# Side-chain swaps in a nanobody against an archaeal FeoA protein

The target is a FeoA family protein from Archaea.

Target sequence: MKLSELRPGETGVVTKVTGTGAIHRRLLAMGILPGTVIRVARLSPFGDPIEYEIRGVFISLRRSEAEYVEIDRIVPLHLIPAGEKVRIVILDGGMNFIRNMGSIGISPGKIIEIISPCCPMRVRTELGEYYVGRGEAYRIYVR

Starting nanobody, numbered sequentially along the chain: QVQLVESGGGLVQPGRSLRLSCAASGYLLDYFPTAWYRQAPGKQRELVASITSDGSTNYADSVKGRFTISRDNGKNTVYLQMNSLKPEDTAVYYCNVQNLPYWGQGTQVTVSS

Folding the sequences together gives this model.
């Protein structure tokens, strides 16, 4: 889907940046590249421009600019209710974070079940049942 | 940002096979169109093979029938199986998400008698 189609409060991961020349270079210079996690912060009163958040930094794009950004929808783990099964897409952190999550069965492609919601979350992985703290649950993205 | 690590390169005789691996830390590769590229000394980096998120594949004419790109969803890994290797396949091989402007170190493949 296009980034312009993402609704306020929703999150996506950039899968492709299209276009050529100045618009392509501008998007890359803003840090919009494959793997970038983007949240829609809000729309202006007329729905253009759109305010986005990337790692705590707010940026504005017109809908025409956001059309050059292809994304897939993802959800931060802390928002997932009990009883849901989800697939891990992104662990947004350093190697220690990734390794620690992997040691309890939380790694890209794995399916986990939410036993109790944030926070702390209780999850069931292929390795057993574990608690995931608030900090971790904000940095794990699922589908 | 997505970081990919290539492995499996080496020195081999013509006609032999190698299997290259491409892994990402913290990212599910299924979401991203992924490709293998190669760069011989003094040449531009060229596309070798690509695989889409739905599993469709494309190959450069010079490698069709000899190389196979594949994905193992259980291991979050993309492979390049290289059969019937020739000296002209000698290059540094890179795995990348398509249109990502940053490149890893790659893995050296050398084919010589």
């Amino acid at each position: 889907m296009k980034l312009s189609e993402l609704r306020p409060g929703e999150t996506g991961v950039v899968t492709k940046v299209t276009g050529t020349g100045a618009i392509h270079r501008r998007l890359l210079a803003m840090g919009i590249l494959p793997g970038t996690v983007i949240r829609v912060a809000r729309l202006s009163p007329f729905g253009d421009p759109i305010e986005y958040e990337i790692r705590g930094v707010f940026i504005s794009l017109r809908r025409s600019e956001a059309e050059y950004v292809e994304i897939d929808r993802i959800v931060p783990l802390h928002l997932i209710p009990a009883g849901e099964k989800v697939r891990i897409v992104i662990l947004d952190g350093g190697m220690n974070f990734i390794r620690n999550m992997g040691s309890i069965g939380i790694s890209p492609g794995k399916i986990i079940e939410i036993i109790s919601p944030c926070c702390p979350m209780r999850v069931r992985t292929e390795l057993g049942e574990y608690y995931v703290g608030r900090g971790e649950a904000y940095r794990i993205y699922v589908r | 940002q997505v970081q990919l690590v290539e492995s499996g390169g080496g020195l081999v005789q013509p006609g032999r096979s190698l299997r290259l691996s491409c892994a990402a830390s913290g990212y599910l590769l299924d979401y991203f169109p992924t490709a293998w590229y190669r760069q011989a000394p003094g040449k531009q980096r060229e596309l070798v093979a690509s695989i889409t998120s739905d599993g469709s594949t494309n190959y450069a004419d010079s490698v069709k029938g000899r190389f196979t790109i594949s994905r193992d969803n259980g291991k979050n890994t993309v492979y390049l199986q290289m059969n019937s290797l020739k000296p002209e396949d000698t290059a540094v091989y890179y795995c990348n998400v398509q249109n990502l402007p940053y490149w890893g170190q790659g893995t050296q493949v050398t084919v010589s008698s």

All structures and binding effects here are predictions from modelled interfaces, not measurements.

## 1. Leu28Ile

Does Leu28Ile compromise binding?

Prediction: Yes, modelled binding is compromised. In CDR1 of the starting design, the first template, Leu28 lies against target Arg87, Val89, Pro108 and Gly109 and shares a backbone hydrogen bond with Val89. The mutant has no reliable docked position. Isoleucine branches closer to the backbone, which may disturb that pairing. Leu28 stays.

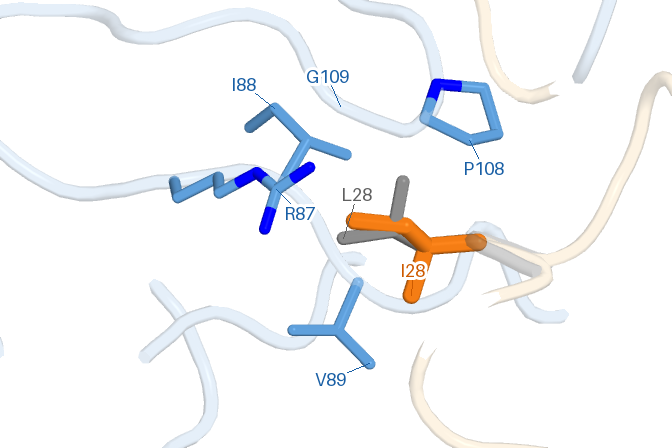
Leu28Ile beside target Arg87, Val89, Pro108 and Gly109, with the old side chain gray, the new one orange and target residues blue. In every panel, a dashed line is a polar contact in that particular model; a bond that most other predictions lack is treated as absent in the text.

## 2. Leu29Val + Gln98Glu

If Leu29Val + Gln98Glu were adopted, would it be worth keeping?

Prediction: No, binding is expected to decline. Leu29 in CDR1 has no lasting target contact, and Gln98 in CDR3 only grazes target Pro34, yet the mutant cannot be placed with confidence. The contacts do not explain the decline, and neither swap is kept.

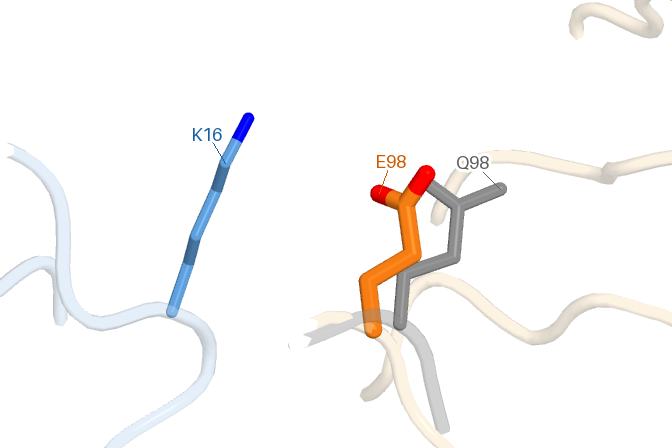
Gln98Glu with target Lys16.

## 3. Gly26Ser + Leu100Gly

What does Gly26Ser + Leu100Gly do to affinity for the target?

Prediction: It sharply reduces computed affinity. Binder Gly26 forms a backbone hydrogen bond with target Leu91, while binder Leu100 rests on target Leu33. The mutant finds no convincing fit. Serine may crowd the backbone pairing, or glycine may remove nonpolar contact and loosen CDR3. The template is unchanged.

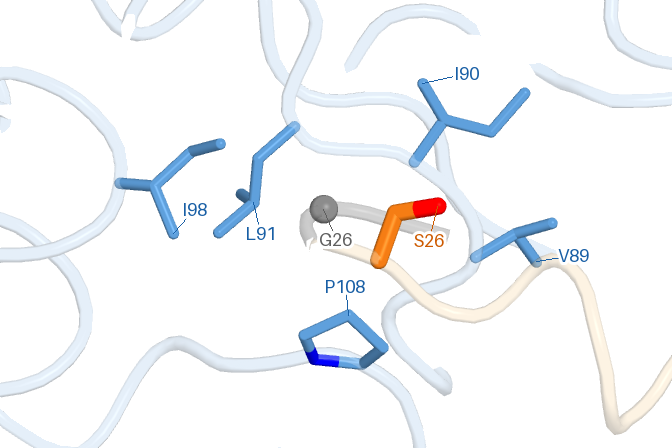
Gly26Ser laid onto the template's pose, near target Val89, Ile90, Leu91, Ile98 and Pro108.

## 4. Tyr31Glu

What is the consequence of Tyr31Glu for target engagement?

Prediction: Probably much weaker engagement. Tyr31 in CDR1 touches target Val13, Asp72, Val89 and Arg143, and hydrogen-bonds to that arginine. With glutamate, the binding mode becomes uncertain. A negative charge plausibly sits poorly beside the valines and Asp72, even with an arginine nearby. The swap is dropped.

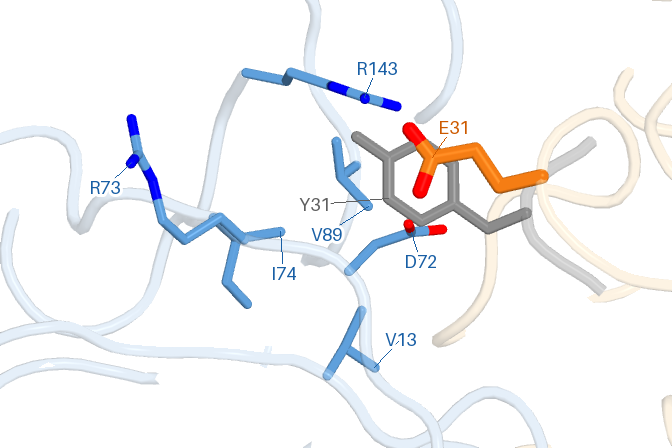
Tyr31Glu laid onto the template's pose, near target Val13, Asp72, Val89 and Arg143.

## 5. Leu28Ile + Asp30Leu

Would the Leu28Ile + Asp30Leu mutant bind less well than the template?

Prediction: Yes, far less well in the model, with no dependable placement on the target. Binder Asp30 forms a salt bridge with target Arg87 that leucine cannot make. Leu28Ile alone does less damage, which suggests that losing the acid adds to the cost. Both swaps are discarded.

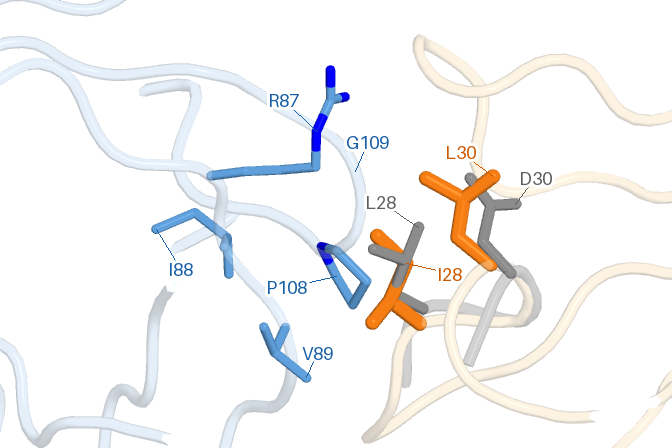
Leu28Ile + Asp30Leu with target Arg87, Ile88, Val89, Pro108 and Gly109.

## 6. Asn99Leu

Is Asn99Leu something I'd regret ordering, binding-wise?

Prediction: Probably; computed binding gets much worse. Asn99 in CDR3 only brushes target Lys16, Val17 and Pro34, but the mutant has no trustworthy docking. Such light contacts do not account for so large a loss, though the loop may tolerate a bulky nonpolar group poorly here. The template stands.

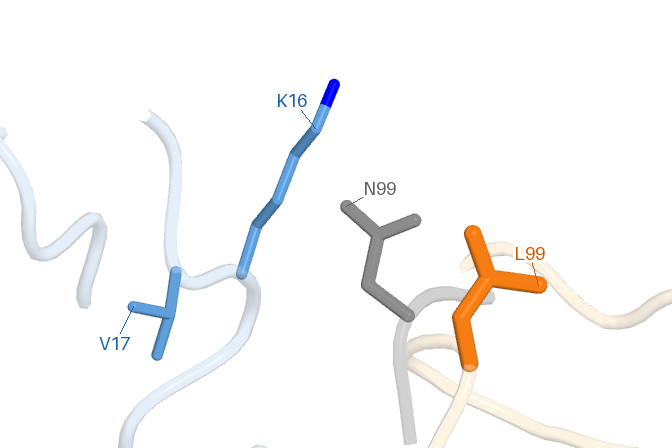
Asn99Leu laid onto the template's pose, near target Lys16 and Val17.

## 7. Asp30Glu + Asn99Asp

Does Asp30Glu + Asn99Asp compromise binding?

Prediction: It doesn't; it strengthens modelled binding. Binder Glu30 preserves the salt bridge to target Arg87, although binder Leu28 loses contact with that arginine. Binder Asp99 remains lightly engaged with target Lys16, Val17 and Pro34, and now also His24. An acid may suit the neighborhood of Lys16, but neither swap is tested alone. This mutant becomes the template.

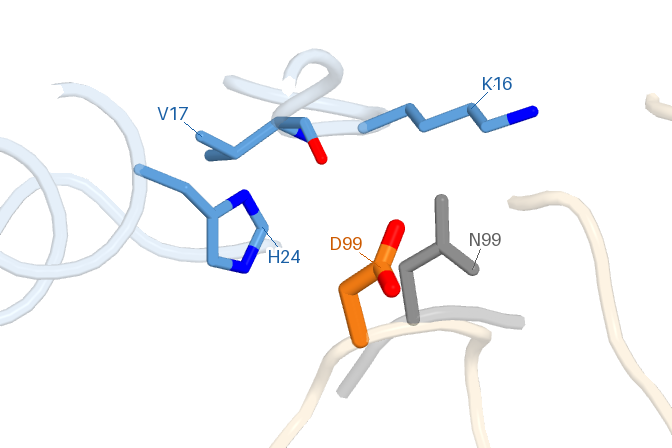
Asn99Asp with target Lys16, Val17 and His24.

## 8. Tyr31Ile

If Tyr31Ile were adopted, would it be worth keeping?

Prediction: Yes, binding is expected to improve greatly. The template's Tyr31 contacts target Asp72, Val89 and Arg143, with a hydrogen bond to the last. Ile31 instead nestles against target Val13, Thr15 and Val89. Binder Glu30 gains a salt bridge to target Arg143, while binder Leu28 loses touch with target Gly109.

A compact nonpolar side chain seems to fit this patch better than tyrosine or glutamate, and it may free Arg143 for a charged partner. Ile31 joins the template.

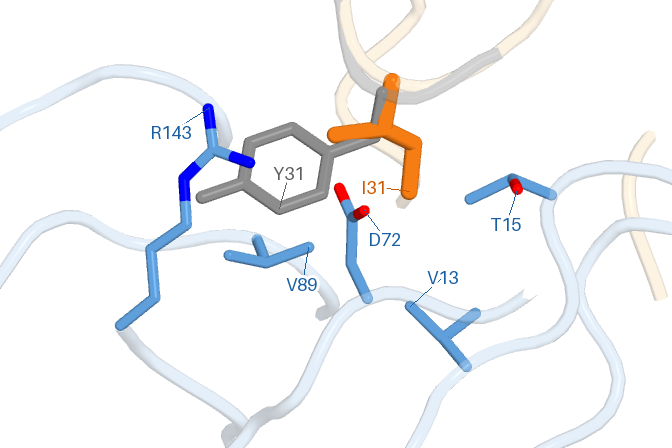
Tyr31Ile with target Val13, Thr15, Asp72, Val89 and Arg143.

## 9. Asp54Glu

What does Asp54Glu do to affinity for the target?

Prediction: It leaves computed affinity about where it is. Neither acid makes a persistent target contact from this CDR2 position, so the extra length apparently has nothing to act on. The template keeps Asp54.

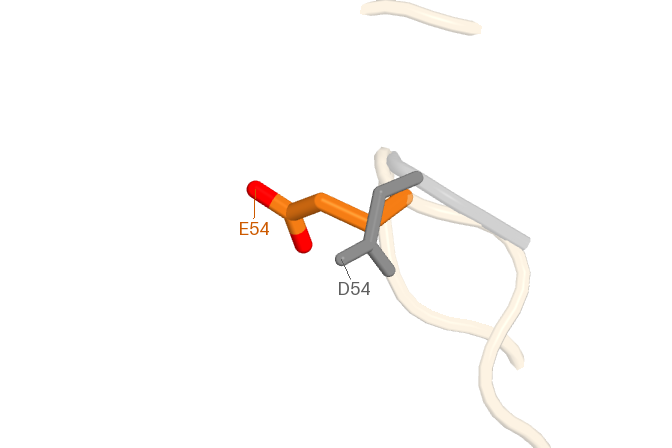
Asp54Glu, with no target residue close enough to be drawn.

## 10. Pro33Asp + Ser56Gly

What is the consequence of Pro33Asp + Ser56Gly for target engagement?

Prediction: Probably stronger engagement. Pro33 in CDR1 merely skims target Thr15 and Lys16, whereas Asp33 forms a salt bridge with the lysine. Position 56 in CDR2 has no regular target contact before or after. The new charge pair is the likelier cause, though the swaps are not separated. Both enter the template.

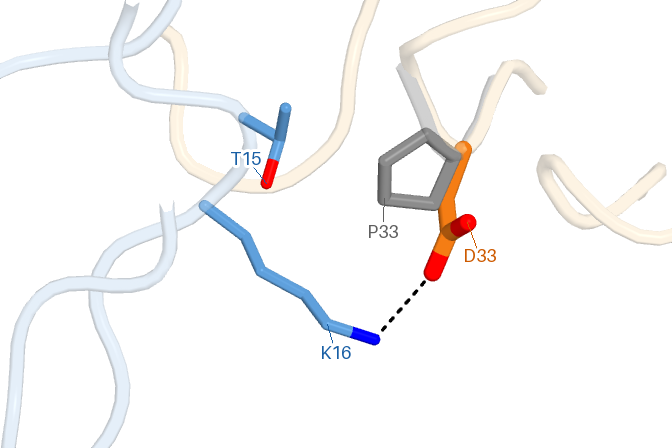
Pro33Asp with target Thr15 and Lys16.

## 11. Phe32Asp + Pro101Ile

Would the Phe32Asp + Pro101Ile mutant bind less well than the template?

Prediction: Yes, it is expected to bind far less well. Binder Phe32 covers target Thr15, Pro34 and Gly35, and binder Pro101 leans on target Leu33. No reliable complex emerges for the mutant. Replacing an aromatic ring with a charge on this uncharged surface is probably costly, and removing the proline may also reshape CDR3. Neither swap carries forward.

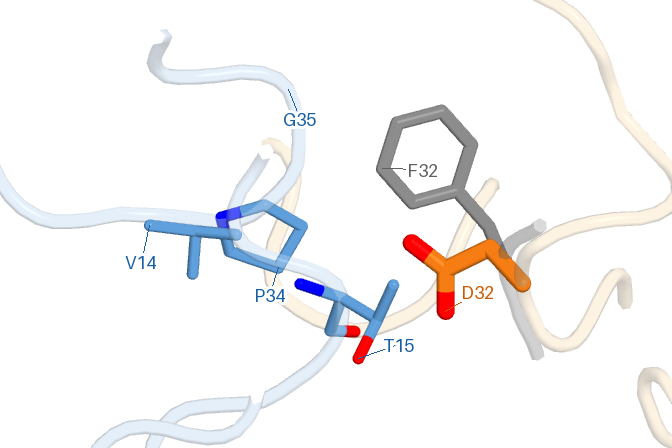
Phe32Asp with target Val14, Thr15, Pro34 and Gly35.

## 12. Ile31His + Leu100Ile

Is Ile31His + Leu100Ile something I'd regret ordering, binding-wise?

Prediction: Probably; modelled binding gets much worse. Binder His31 hydrogen-bonds to target Asp72 and Arg143 and still touches Val89, but leaves Val13 and Thr15. Binder Ile100 keeps target Pro34 and adds Leu33.

Elsewhere, binder Leu28 and Phe32 pick up target Gly109 and Val13, respectively. Binder Asp99 loses the hydrogen bond it makes in the template to the backbone of target Val17, and binder Pro101 leaves target Leu33. Polar bonds at position 31 seem a poor trade for nonpolar packing, though either swap could contribute. The template is retained.

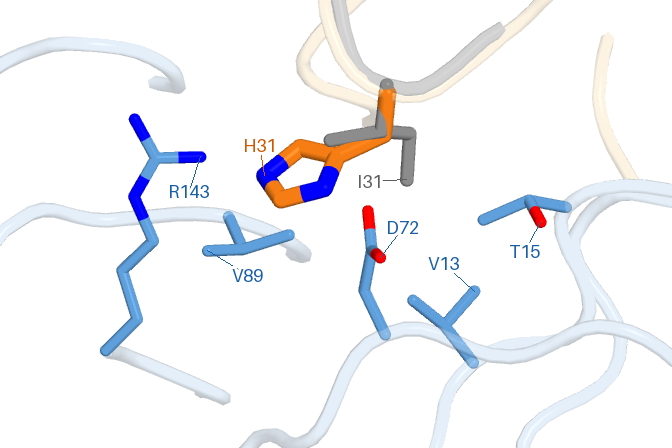
Ile31His with target Val13, Thr15, Asp72, Val89 and Arg143.

## 13. Tyr27Trp + Leu28Val

Does Tyr27Trp + Leu28Val compromise binding?

Prediction: Yes, computed binding suffers. Binder Tyr27 spans target Gly35 and Ile90, but the larger Trp27 holds only Gly35. Binder Val28 retains leucine's backbone bond to target Val89 and its contacts with Val89 and Pro108. Binder Asp99 loses its bond to target Val17. The lost contacts may matter, as may valine's branching near the backbone, which echoes Leu28Ile. Both swaps are set aside.

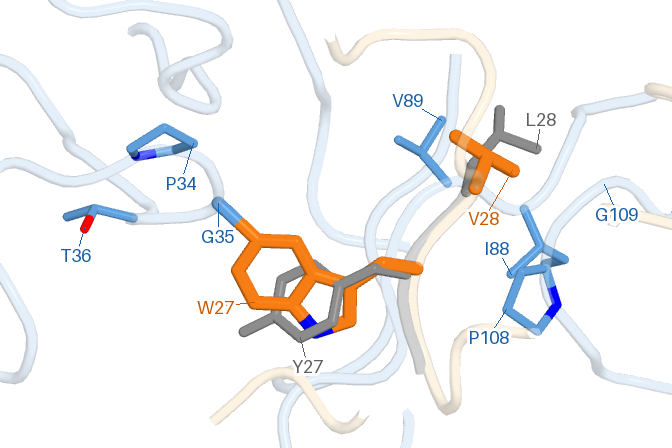
Tyr27Trp + Leu28Val with target Pro34, Gly35, Val89 and Pro108.

## 14. Tyr102Pro

If Tyr102Pro were adopted, would it be worth keeping?

Prediction: Not especially; modelled binding barely changes. Binder Tyr102 just reaches target Leu33, and proline makes no stable contact. Binder Gln98 takes over from Asp99 in bonding to the backbone of target Val17 and touching Pro34, and it also meets Lys16. Binder Pro101 loses target Leu33. These shifts in CDR3 appear to cancel, and Tyr102 stays.

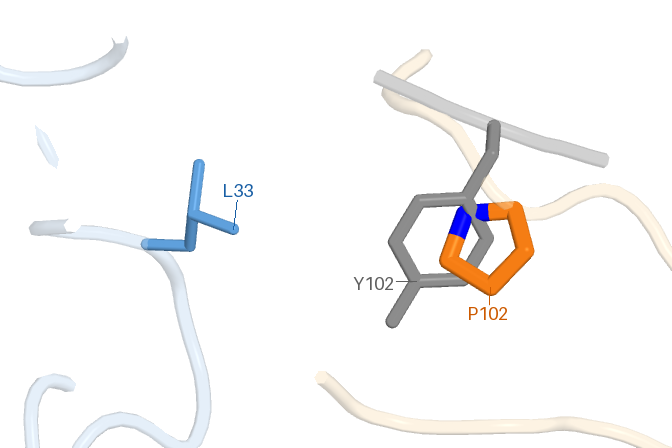
Tyr102Pro with target Leu33.

## 15. Leu100Asn

What does Leu100Asn do to affinity for the target?

Prediction: It leaves expected affinity essentially alone. Binder Leu100 sits against target Pro34, which asparagine only grazes. That nonpolar contact therefore seems to contribute little in this template, which keeps Leu100.

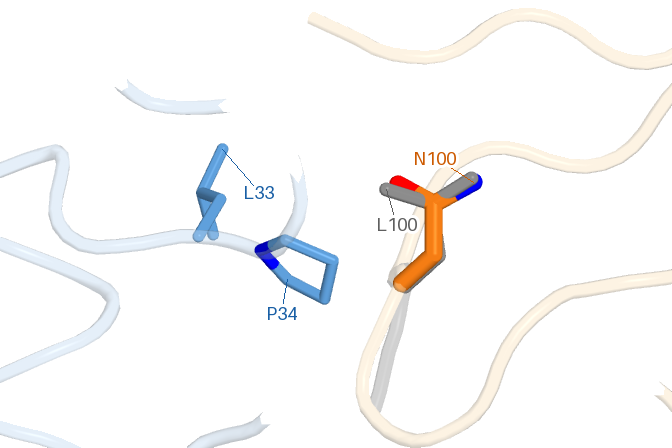
Leu100Asn with target Leu33 and Pro34.

## 16. Tyr102Leu

What is the consequence of Tyr102Leu for target engagement?

Prediction: Probably no real change. Leucine gives up the faint contact between binder Tyr102 and target Leu33. As with proline, the result suggests that this position is peripheral. The swap is not adopted.

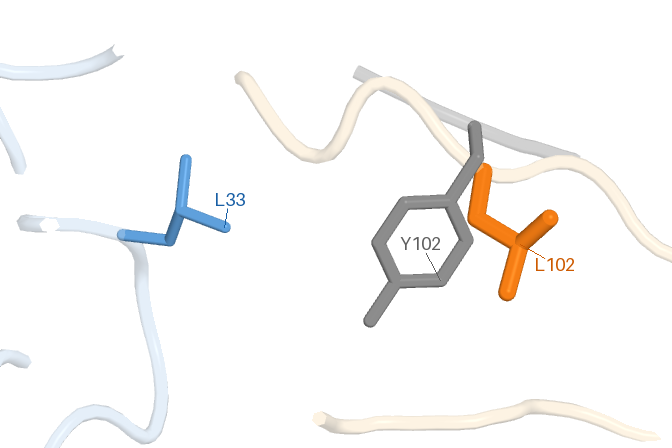
Tyr102Leu with target Leu33.

## 17. Gln98Glu

Would the Gln98Glu mutant bind less well than the template?

Prediction: No, it is expected to bind about as well. Binder Gln98 hardly meets target Pro34, while Glu98 forms a salt bridge with target Lys16. That lysine already pairs with binder Asp33, so another acid may add little. The template keeps Gln98.

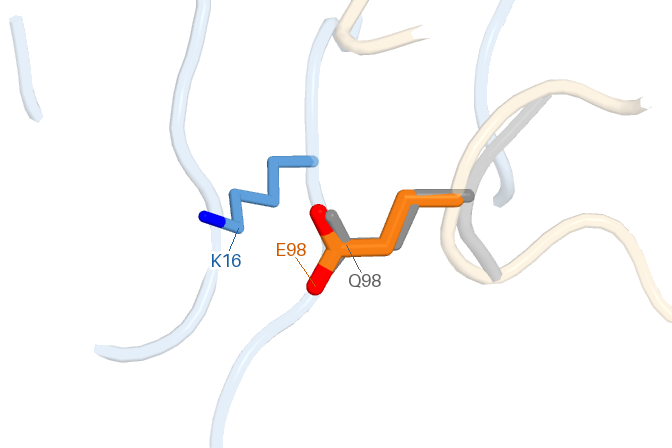
Gln98Glu with target Lys16.

## 18. Ile31Tyr + Asp99Gly

Is Ile31Tyr + Asp99Gly something I'd regret ordering, binding-wise?

Prediction: Probably; computed binding gets worse. Binder Tyr31 keeps target Val89 but trades Val13 and Thr15 for Asp72, and binder Glu30 loses its salt bridge to target Arg143. Binder Asp99 bonds to target Val17 and rests on His24 and Pro34, whereas glycine only brushes the target's Leu28 and Pro34. Mutant 8 points to tyrosine as a cause; glycine's share is unclear. Neither swap is kept.

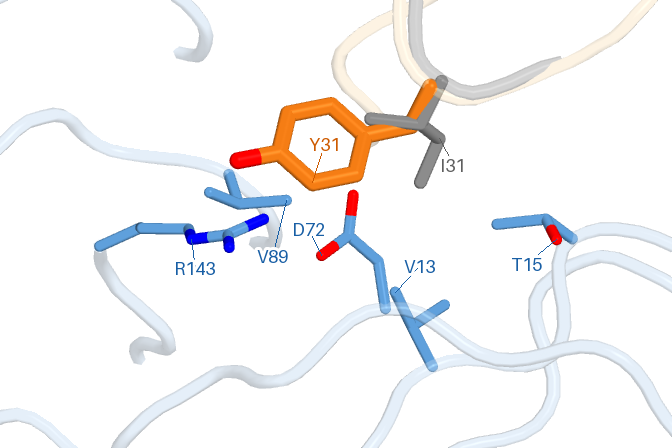
Ile31Tyr with target Val13, Thr15, Asp72, Val89 and Arg143.

## The resulting design

The best design overall is mutant 10, which carries Asp30Glu + Tyr31Ile + Pro33Asp + Ser56Gly + Asn99Asp. It is predicted to bind far better than the starting nanobody, and its interface is modelled with confidence.

Final sequence: QVQLVESGGGLVQPGRSLRLSCAASGYLLEIFDTAWYRQAPGKQRELVASITSDGGTNYADSVKGRFTISRDNGKNTVYLQMNSLKPEDTAVYYCNVQDLPYWGQGTQVTVSS

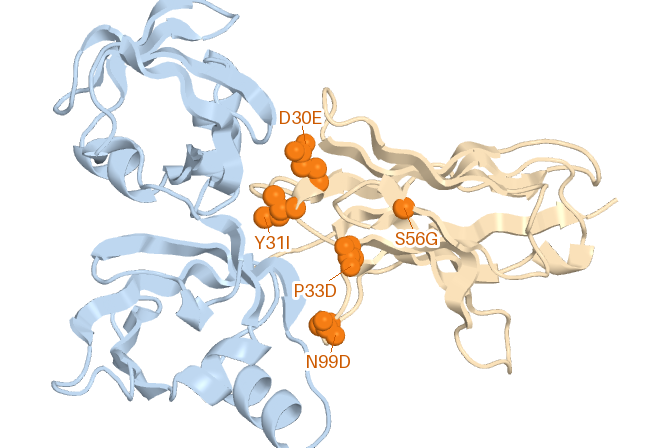
The whole final complex, with the target pale blue, the binder pale orange and the side chains that differ from the start as orange spheres.

## What this target wants from a binder

The predictions favor an interface carried mainly by CDR1. Binder Gly26 and Leu28 pair with the backbone of target Leu91 and Val89, while the rings of binder Tyr27 and Phe32 cover the surface around target Gly35. The clearest preference is at binder position 31, for a compact nonpolar side chain, isoleucine, against target Val13, Thr15 and Val89.

Around that core, the favored designs place acids opposite the target's basic residues: binder Glu30 meets Arg87 and Arg143, and binder Asp33 meets Lys16. In CDR3, Asp99 reaches the backbone of target Val17, while binder Val97, Leu100 and Pro101 lie over target Leu33 and Pro34.

The predictions disfavor glutamate or tyrosine at binder position 31, isoleucine at 28 and leucine at 99. Paired swaps also caution, less firmly, against serine at 26, tryptophan at 27, valine at 28, leucine at 30, histidine at 31 and aspartate at 32. The single swaps at 54, 98, 100 and 102 change little, even when one adds a salt bridge.